# Exploring a minibinder for a MarR family regulator

The target is a MarR family transcriptional regulator from Enterobacteriaceae.

Target sequence: MMNYLTELPFVDIFDAKNNNAFFWRVNNPLDYKCGEKNAQEFVRFVENYPFMNNSNVLYRIACDMSDSGLIKSESARGFFNTLDTFLTPKSSEVTKTRSRVRRTVSNVALDIGVTSLKLLNFLALLGWVDNATVQPNNEAIEEGVLRRNSKSPFGFIFTDKGERLIKSKYKALDK

Starting minibinder: SPLLAAQLRQLRRFVRLFRALQAGNKVVQLDPDVPELFDVSSPKAVADFFEQFEAATRELNRRLEAEERRRRQQ

The two are predicted to dock like this:
């Protein structure tokens, strides 16, 4: 969707008919603050247009930086340093009083007392999830421990069987 | 917004890898809650990362298209 991309000041749409754009046009490649401002614009863009594939947009930004020989420039440093700040989750506490409707990774991790990422790593060790893609393995679905769910953050949830098994296996490790 | 959360996870991992590449670091912690370090100096590990990133991006596209179809039907 090329028309939304015009809101990014560093994106140069030089041929809209063929969807041709250059994703890192900067006048001041040595200006760290230019990179900071561009990162703030990108964060705002992600928040305003979550229906855009923003992972692909960032990938193209990085590619065009690299193709321009600018990946180590001060503006590129400012861009990625600022993005890291905005994308790093703030410390948050997930209360146990929240009503649990689905057996998501987050809800099960909360019940066990670990982070969602620690539980995901454990699922990968068990062979329930592919560590590279964070997708459920077919064996886990066929054994009935995980079920696909497009509404959950990772695209799957635990079944009742899967939740009981993972809690039992984790408790055995924590003894 | 589960789609936004999925996007933010992918963006953060990508940003951390690229910061490590810019700095010439050999390792990086991709996820703040995961202590295991990613080996930036391994061409295979970097190639596997981009393959994973592209696969996750394709899955995000499927979810975005499904959301658009649902919105049109309303």
């Amino acid at each position: 969707m090329m028309n939304y991309l015009t809101e990014l000041p560093f994106v140069d749409i030089f041929d809209a008919k063929n969807n041709n754009a250059f994703f890192w046009r900067v006048n001041n490649p040595l200006d760290y603050k230019c990179g900071e401002k561009n990162a703030q614009e990108f964060v705002r863009f992600v928040e305003n247009y979550p229906f855009m594939n923003n992972s692909n947009v960032l990938y193209r930004i990085a590619c065009d930086m690299s193709d321009s020989g600018l990946i180590k420039s001060e503006s590129a440093r400012g861009f990625f340093n600022t993005l890291d700040t905005f994308l790093t989750p703030k410390s948050s506490e997930v209360t146990k009083t929240r009503s649990r409707v689905r057996r998501t990774v987050s809800n099960v991790a909360l019940d066990i007392g670990v982070t969602s990422l620690k539980l995901l790593n454990f699922l990968a060790l068990l062979g329930w999830v592919d560590n590279a893609t964070v997708q459920p393995n077919n064996e886990a679905i066929e054994e009935g421990v995980l079920r696909r769910n497009s509404k959950s953050p990772f695209g799957f949830i635990f079944t009742d069987k899967g939740e009981r098994l993972i809690k039992s296996k984790y408790k055995a490790l924590d003894k | 917004s589960p789609l936004l959360a999925a996007q933010l996870r992918q963006l953060r991992r990508f940003v951390r890898l690229f910061r490590a590449l810019q700095a010439g670091n050999k390792v990086v912690q991709l996820d703040p809650d995961v202590p295991e370090l990613f080996d930036v100096s391994s061409p295979k590990a970097v190639a596997d990362f981009f393959e994973q990133f592209e696969a996750a991006t394709r899955e995000l596209n499927r979810r975005l298209e499904a959301e658009e179809r649902r919105r049109r039907q309303q």

Every structure and outcome here is computed rather than measured, so treat each effect on binding as a plausible guess.

## T57S

What happens when Thr57, in the binder's second helix, loses a methyl group to become serine? The modelled interaction gets stronger, and the mutation is kept. Threonine rests against target Asn56 and hydrogen-bonds through its backbone to Asn53, while serine bonds to target Ser55. The binder shifts, and its Asn61 picks up Asn53. A smaller side chain may let this helix settle more comfortably.

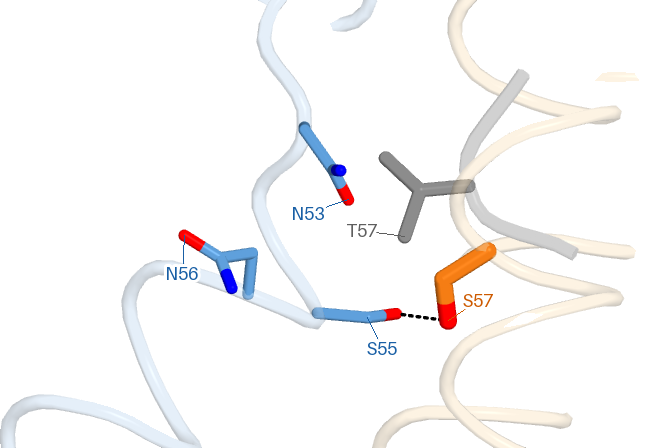
T57S beside target Asn53, Ser55 and Asn56, with the old side chain gray, the new one orange and target residues blue. These views use one predicted model apiece and draw its polar contacts as dashes; the text follows the consensus of the predictions, so the two can differ.

## R9S

Does serine in place of Arg9, on the binder's first helix, matter? The swap is predicted to be harmless but no better than the best design so far, so arginine stays. Neither residue holds a steady target contact in this pose, though binder Ser57 loses its hydrogen bond to target Ser55.

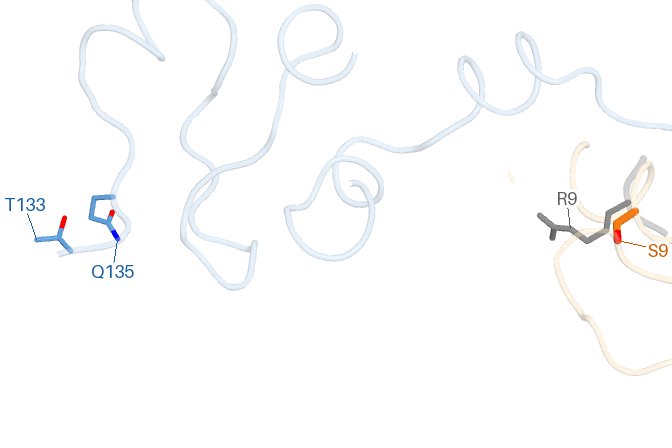
R9S, shown with target Thr133 and Gln135.

## E36R+R63K

What if the binder's loop residue Glu36 becomes arginine while its second-helix Arg63 becomes lysine? The modelled interaction is about as strong as before, and neither mutation is kept. Glu36 gives up its contact with target Thr115, and Arg63 its salt bridge to target Asp130. The pose moves and the replacements find no steady partners, suggesting that those contacts are dispensable.

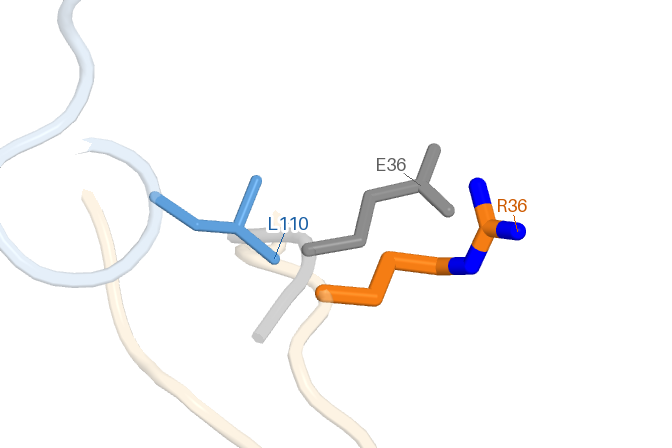
E36R with target Leu110, the old binder overlaid on the new pose.

## L8R

How does arginine fare in place of the binder's first-helix Leu8? It is predicted to be helpful and is carried forward. Leucine only grazes target Val46 and Leu87, whereas arginine lies against Leu87 and hydrogen-bonds to the backbone of target Phe86. A long nonpolar stem with a polar tip probably suits this spot. The binder also repositions, and its Gln7 loses hydrogen bonds to target Met52 and Asn54.

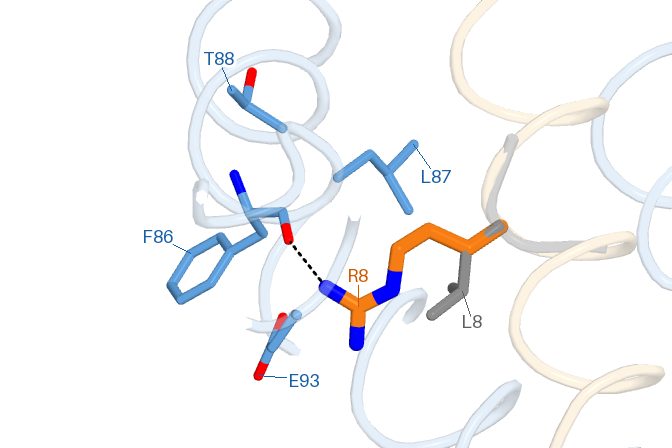
L8R with target Phe86, Leu87, Thr88 and Glu93, the old binder overlaid on the new pose.

## E65L

What does leucine do in place of Glu65, on the binder's second helix? The modelled interaction strengthens, so Leu65 joins the best design so far. Glutamate hardly reaches target Phe51, but leucine nestles against it, and an aromatic ring plausibly prefers this nonpolar neighbor. Binder Gln7 also recovers its hydrogen bond to target Asn54.

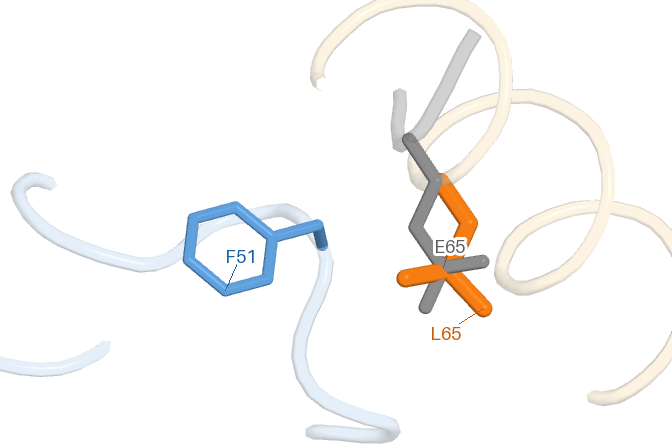
E65L next to target Phe51.

## A6I

And if Ala6, on the binder's first helix, grows into isoleucine? This step is predicted to be harmless, with no gain, and alanine remains. Isoleucine makes fuller contact with target Leu110, but hydrogen bonds from binder Gln7 to target Asn54 and from binder Gln10 to target Asp111 disappear. The gains and losses may cancel.

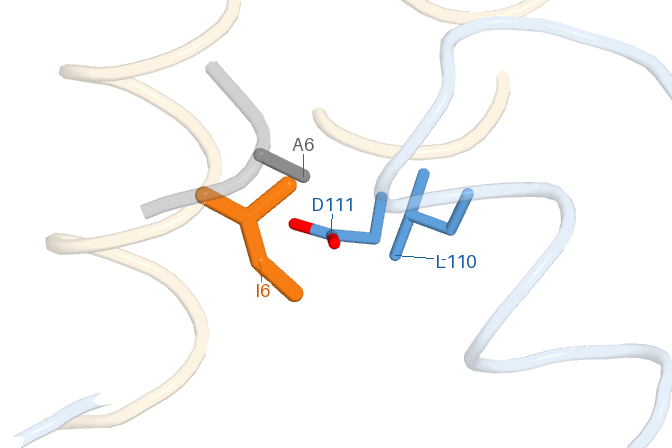
A6I alongside target Leu110 and Asp111.

## A55S

What comes of giving the binder's second-helix Ala55 a hydroxyl, making it serine? The modelled interaction is essentially unchanged, and the mutation is set aside. Alanine skims target Gly113. Serine sits against it more fully but forms no hydrogen bond to the target, so the hydroxyl seems to add little.

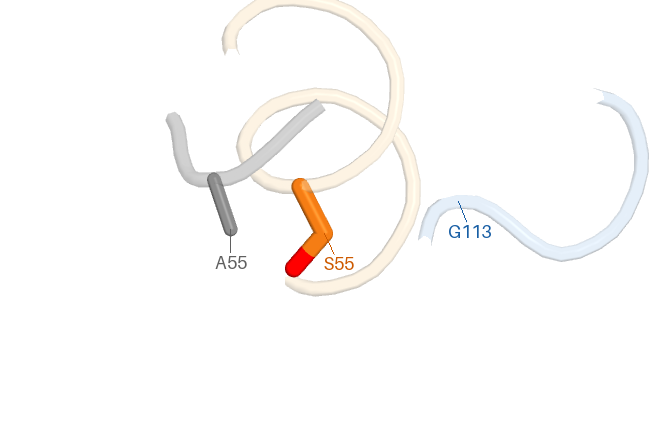
A55S near target Gly113.

## V34D

How does the target respond when the binder's loop residue Val34 becomes a negatively charged aspartate? The change is predicted to be harmless, though without benefit, so valine stays. Valine brushes target Lys167, and aspartate makes no steady contact at all. An opposite charge in the neighborhood does not guarantee a salt bridge.

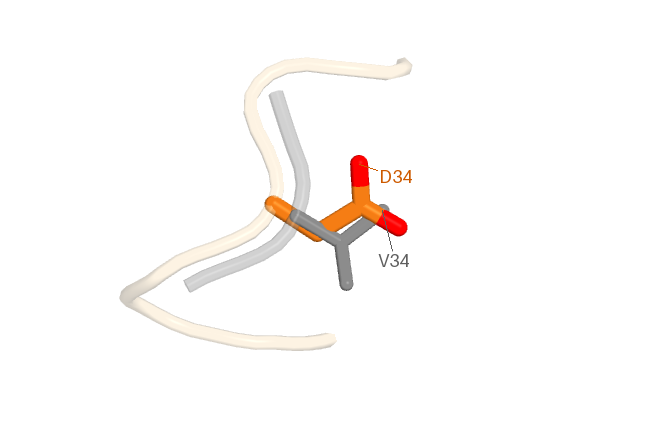
V34D, with the old binder overlaid on the new pose and no target residue near enough to draw.

## L11M

What follows when the binder's first-helix Leu11 becomes the longer, more flexible methionine? The modelled interaction gets weaker, and leucine is retained. Leucine fits against target Val46, Ser55 and Leu58, and methionine additionally reaches Phe42, Asn54 and Leu87. Yet binder Gln7 loses its hydrogen bonds to target Pro50 and Asn54, as does binder Arg8 to target Phe86. The extra reach may disturb these neighbors.

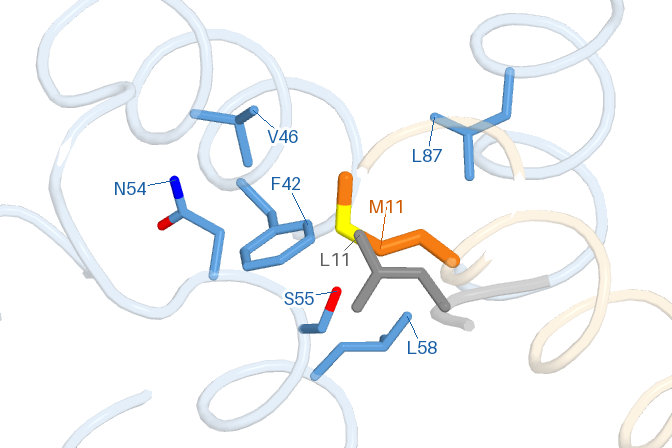
L11M among target Phe42, Val46, Asn54, Ser55, Leu58 and Leu87.

## R16L

What about leucine for Arg16, farther along the same binder helix? It is predicted to be harmful, so arginine stays. Arg16 forms a salt bridge with target Asp84, which leucine scarcely touches. Losing the positive partner for that acid is the likely cost.

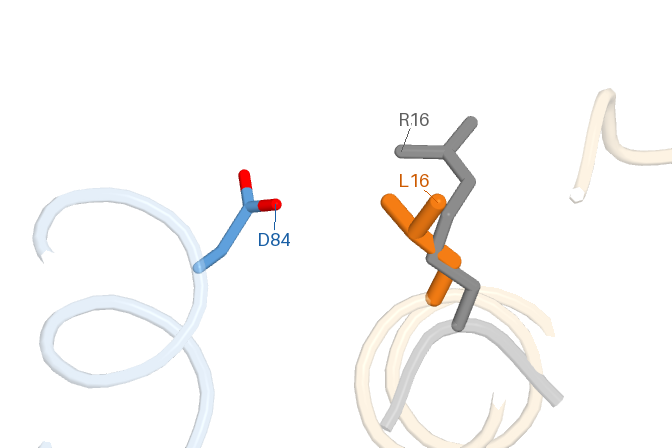
R16L beside target Asp84.

## S57E

How does glutamate compare with serine at binder position 57? The modelled interaction becomes far weaker, and the mutation is dropped. Glutamate touches target Ser55 without serine's hydrogen bond. The binder shifts, breaking the bond from its Arg8 to target Phe86 and a salt bridge from its Arg9 to target Asp111. As in the threonine comparison, room here appears limited, and the charge may add to the difficulty.

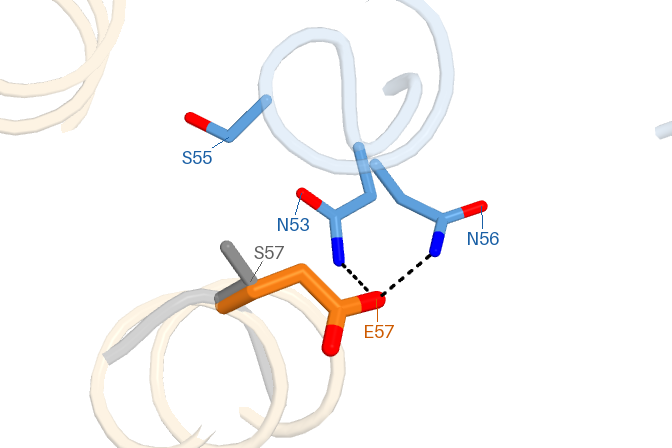
S57E with target Asn53, Ser55 and Asn56, the old binder overlaid on the new pose.

## F18M+E54L

What if both binder helices change, Phe18 to methionine in the first and Glu54 to leucine in the second? Together the mutations are predicted to be helpful, and both are kept. Methionine preserves phenylalanine's contacts with target Ala62, Ile71 and Phe80. Leucine leans on target Tyr59, whereas glutamate has no steady partner. Covering that ring is an appealing explanation, but this step cannot assign credit to either mutation alone.

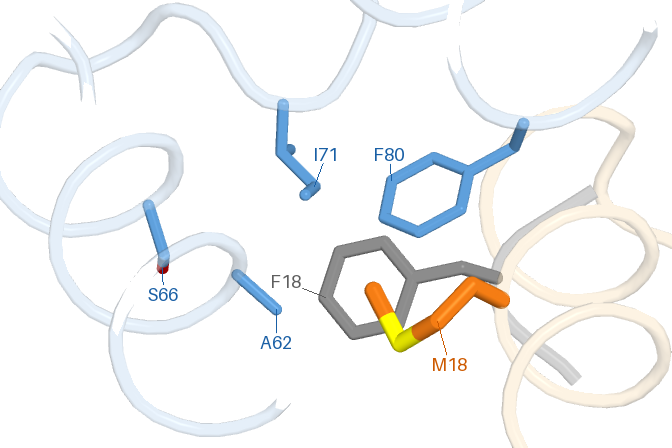
F18M amid target Ala62, Ser66, Ile71 and Phe80.

## F14N

What is the effect of asparagine in place of the binder's first-helix Phe14? It is predicted to be very harmful, and phenylalanine remains. The ring lies against target Leu58, Tyr59 and Ala62, while the small, polar asparagine only grazes target Ser55 and Leu58. The pose changes, with binder Arg16 and Arg19 now reaching target Asn107 and Leu110, respectively. Phe14 probably acts as a hydrophobic anchor.

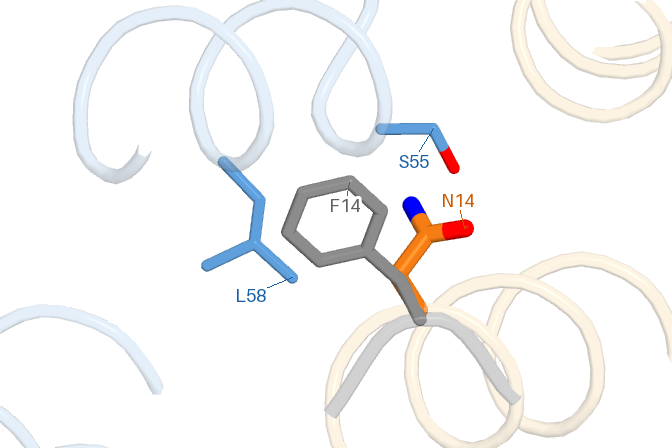
F14N with target Ser55 and Leu58, the old binder overlaid on the new pose.

## Q22M

Does it matter whether position 22 of the binder's first helix holds glutamine or methionine? The modelled interaction holds about level, so glutamine stays. It hydrogen-bonds to the backbone of target Ile71 and Ala76 and touches Arg77. Methionine instead lies along target Ala76, Arg77 and Phe80, with its own backbone bonding to Lys72. One set of contacts seems to compensate for the other.

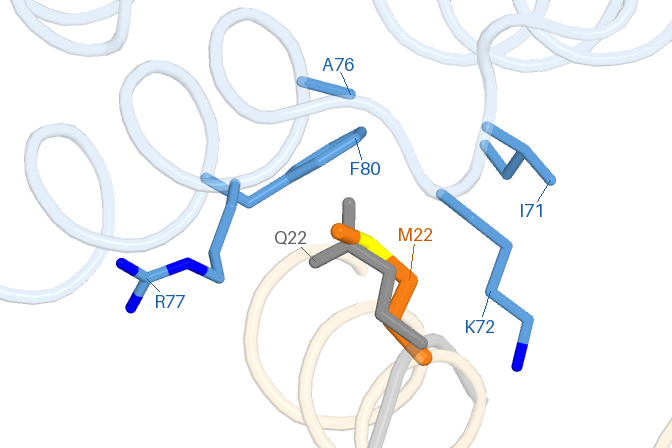
Q22M with target Ile71, Lys72, Ala76, Arg77 and Phe80.

## M18F+S57T

What happens if binder Met18 and Ser57 return to phenylalanine and threonine? The modelled interaction weakens, and neither reversal is kept. Phenylalanine meets the same target residues as methionine. Threonine presses against target Ser55 and Asn56 but lacks the hydrogen bond that serine now makes to Asn53. This fits the earlier preference for serine, although the paired change leaves the role of position 18 unsettled.

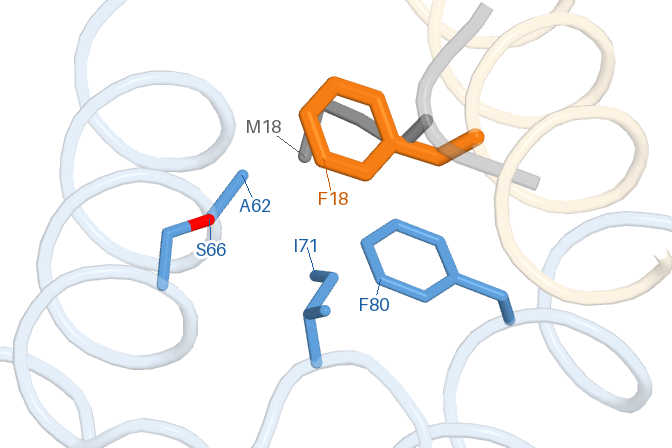
M18F amid target Ala62, Ser66, Ile71 and Phe80.

## T57S+L8R+E65L+F18M+E54L

The best design overall carries these mutations, and its modelled interaction is far stronger than that of the starting design.

Final sequence: SPLLAAQRRQLRRFVRLMRALQAGNKVVQLDPDVPELFDVSSPKAVADFFEQFLAASRELNRRLLAEERRRRQQ

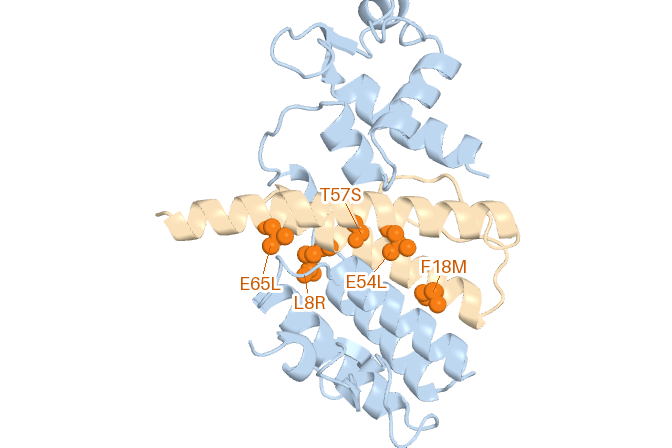
The whole final complex, with the target pale blue, the binder pale orange and side chains that differ from the start as orange spheres.

So what does this target want from a binder? The predictions favor a nonpolar stripe along the binder's first helix, where Leu11, Phe14, Val15 and Met18 cover a target surface that includes Val46, Leu58, Tyr59, Ala62, Ile71 and Phe80. They prefer an aromatic ring at 14 and leucine at 11, while methionine and phenylalanine make similar contacts at 18. Polar binder residues flank the stripe: Gln7 and Arg8 bond to the target backbone, and Arg12, Arg16 and Arg19 pair with target Asp84.

On the second helix, the predictions favor a small serine at 57, leucine at 65 against target Phe51 and, less certainly, leucine at 54 against target Tyr59. The mutations tried at binder positions 6, 9, 22, 34, 36, 55 and 63 make little predicted difference. The models argue against methionine at 11, against trading the charge at 16 for leucine and, most strongly, against a small polar residue at 14 or a longer, acidic one at 57.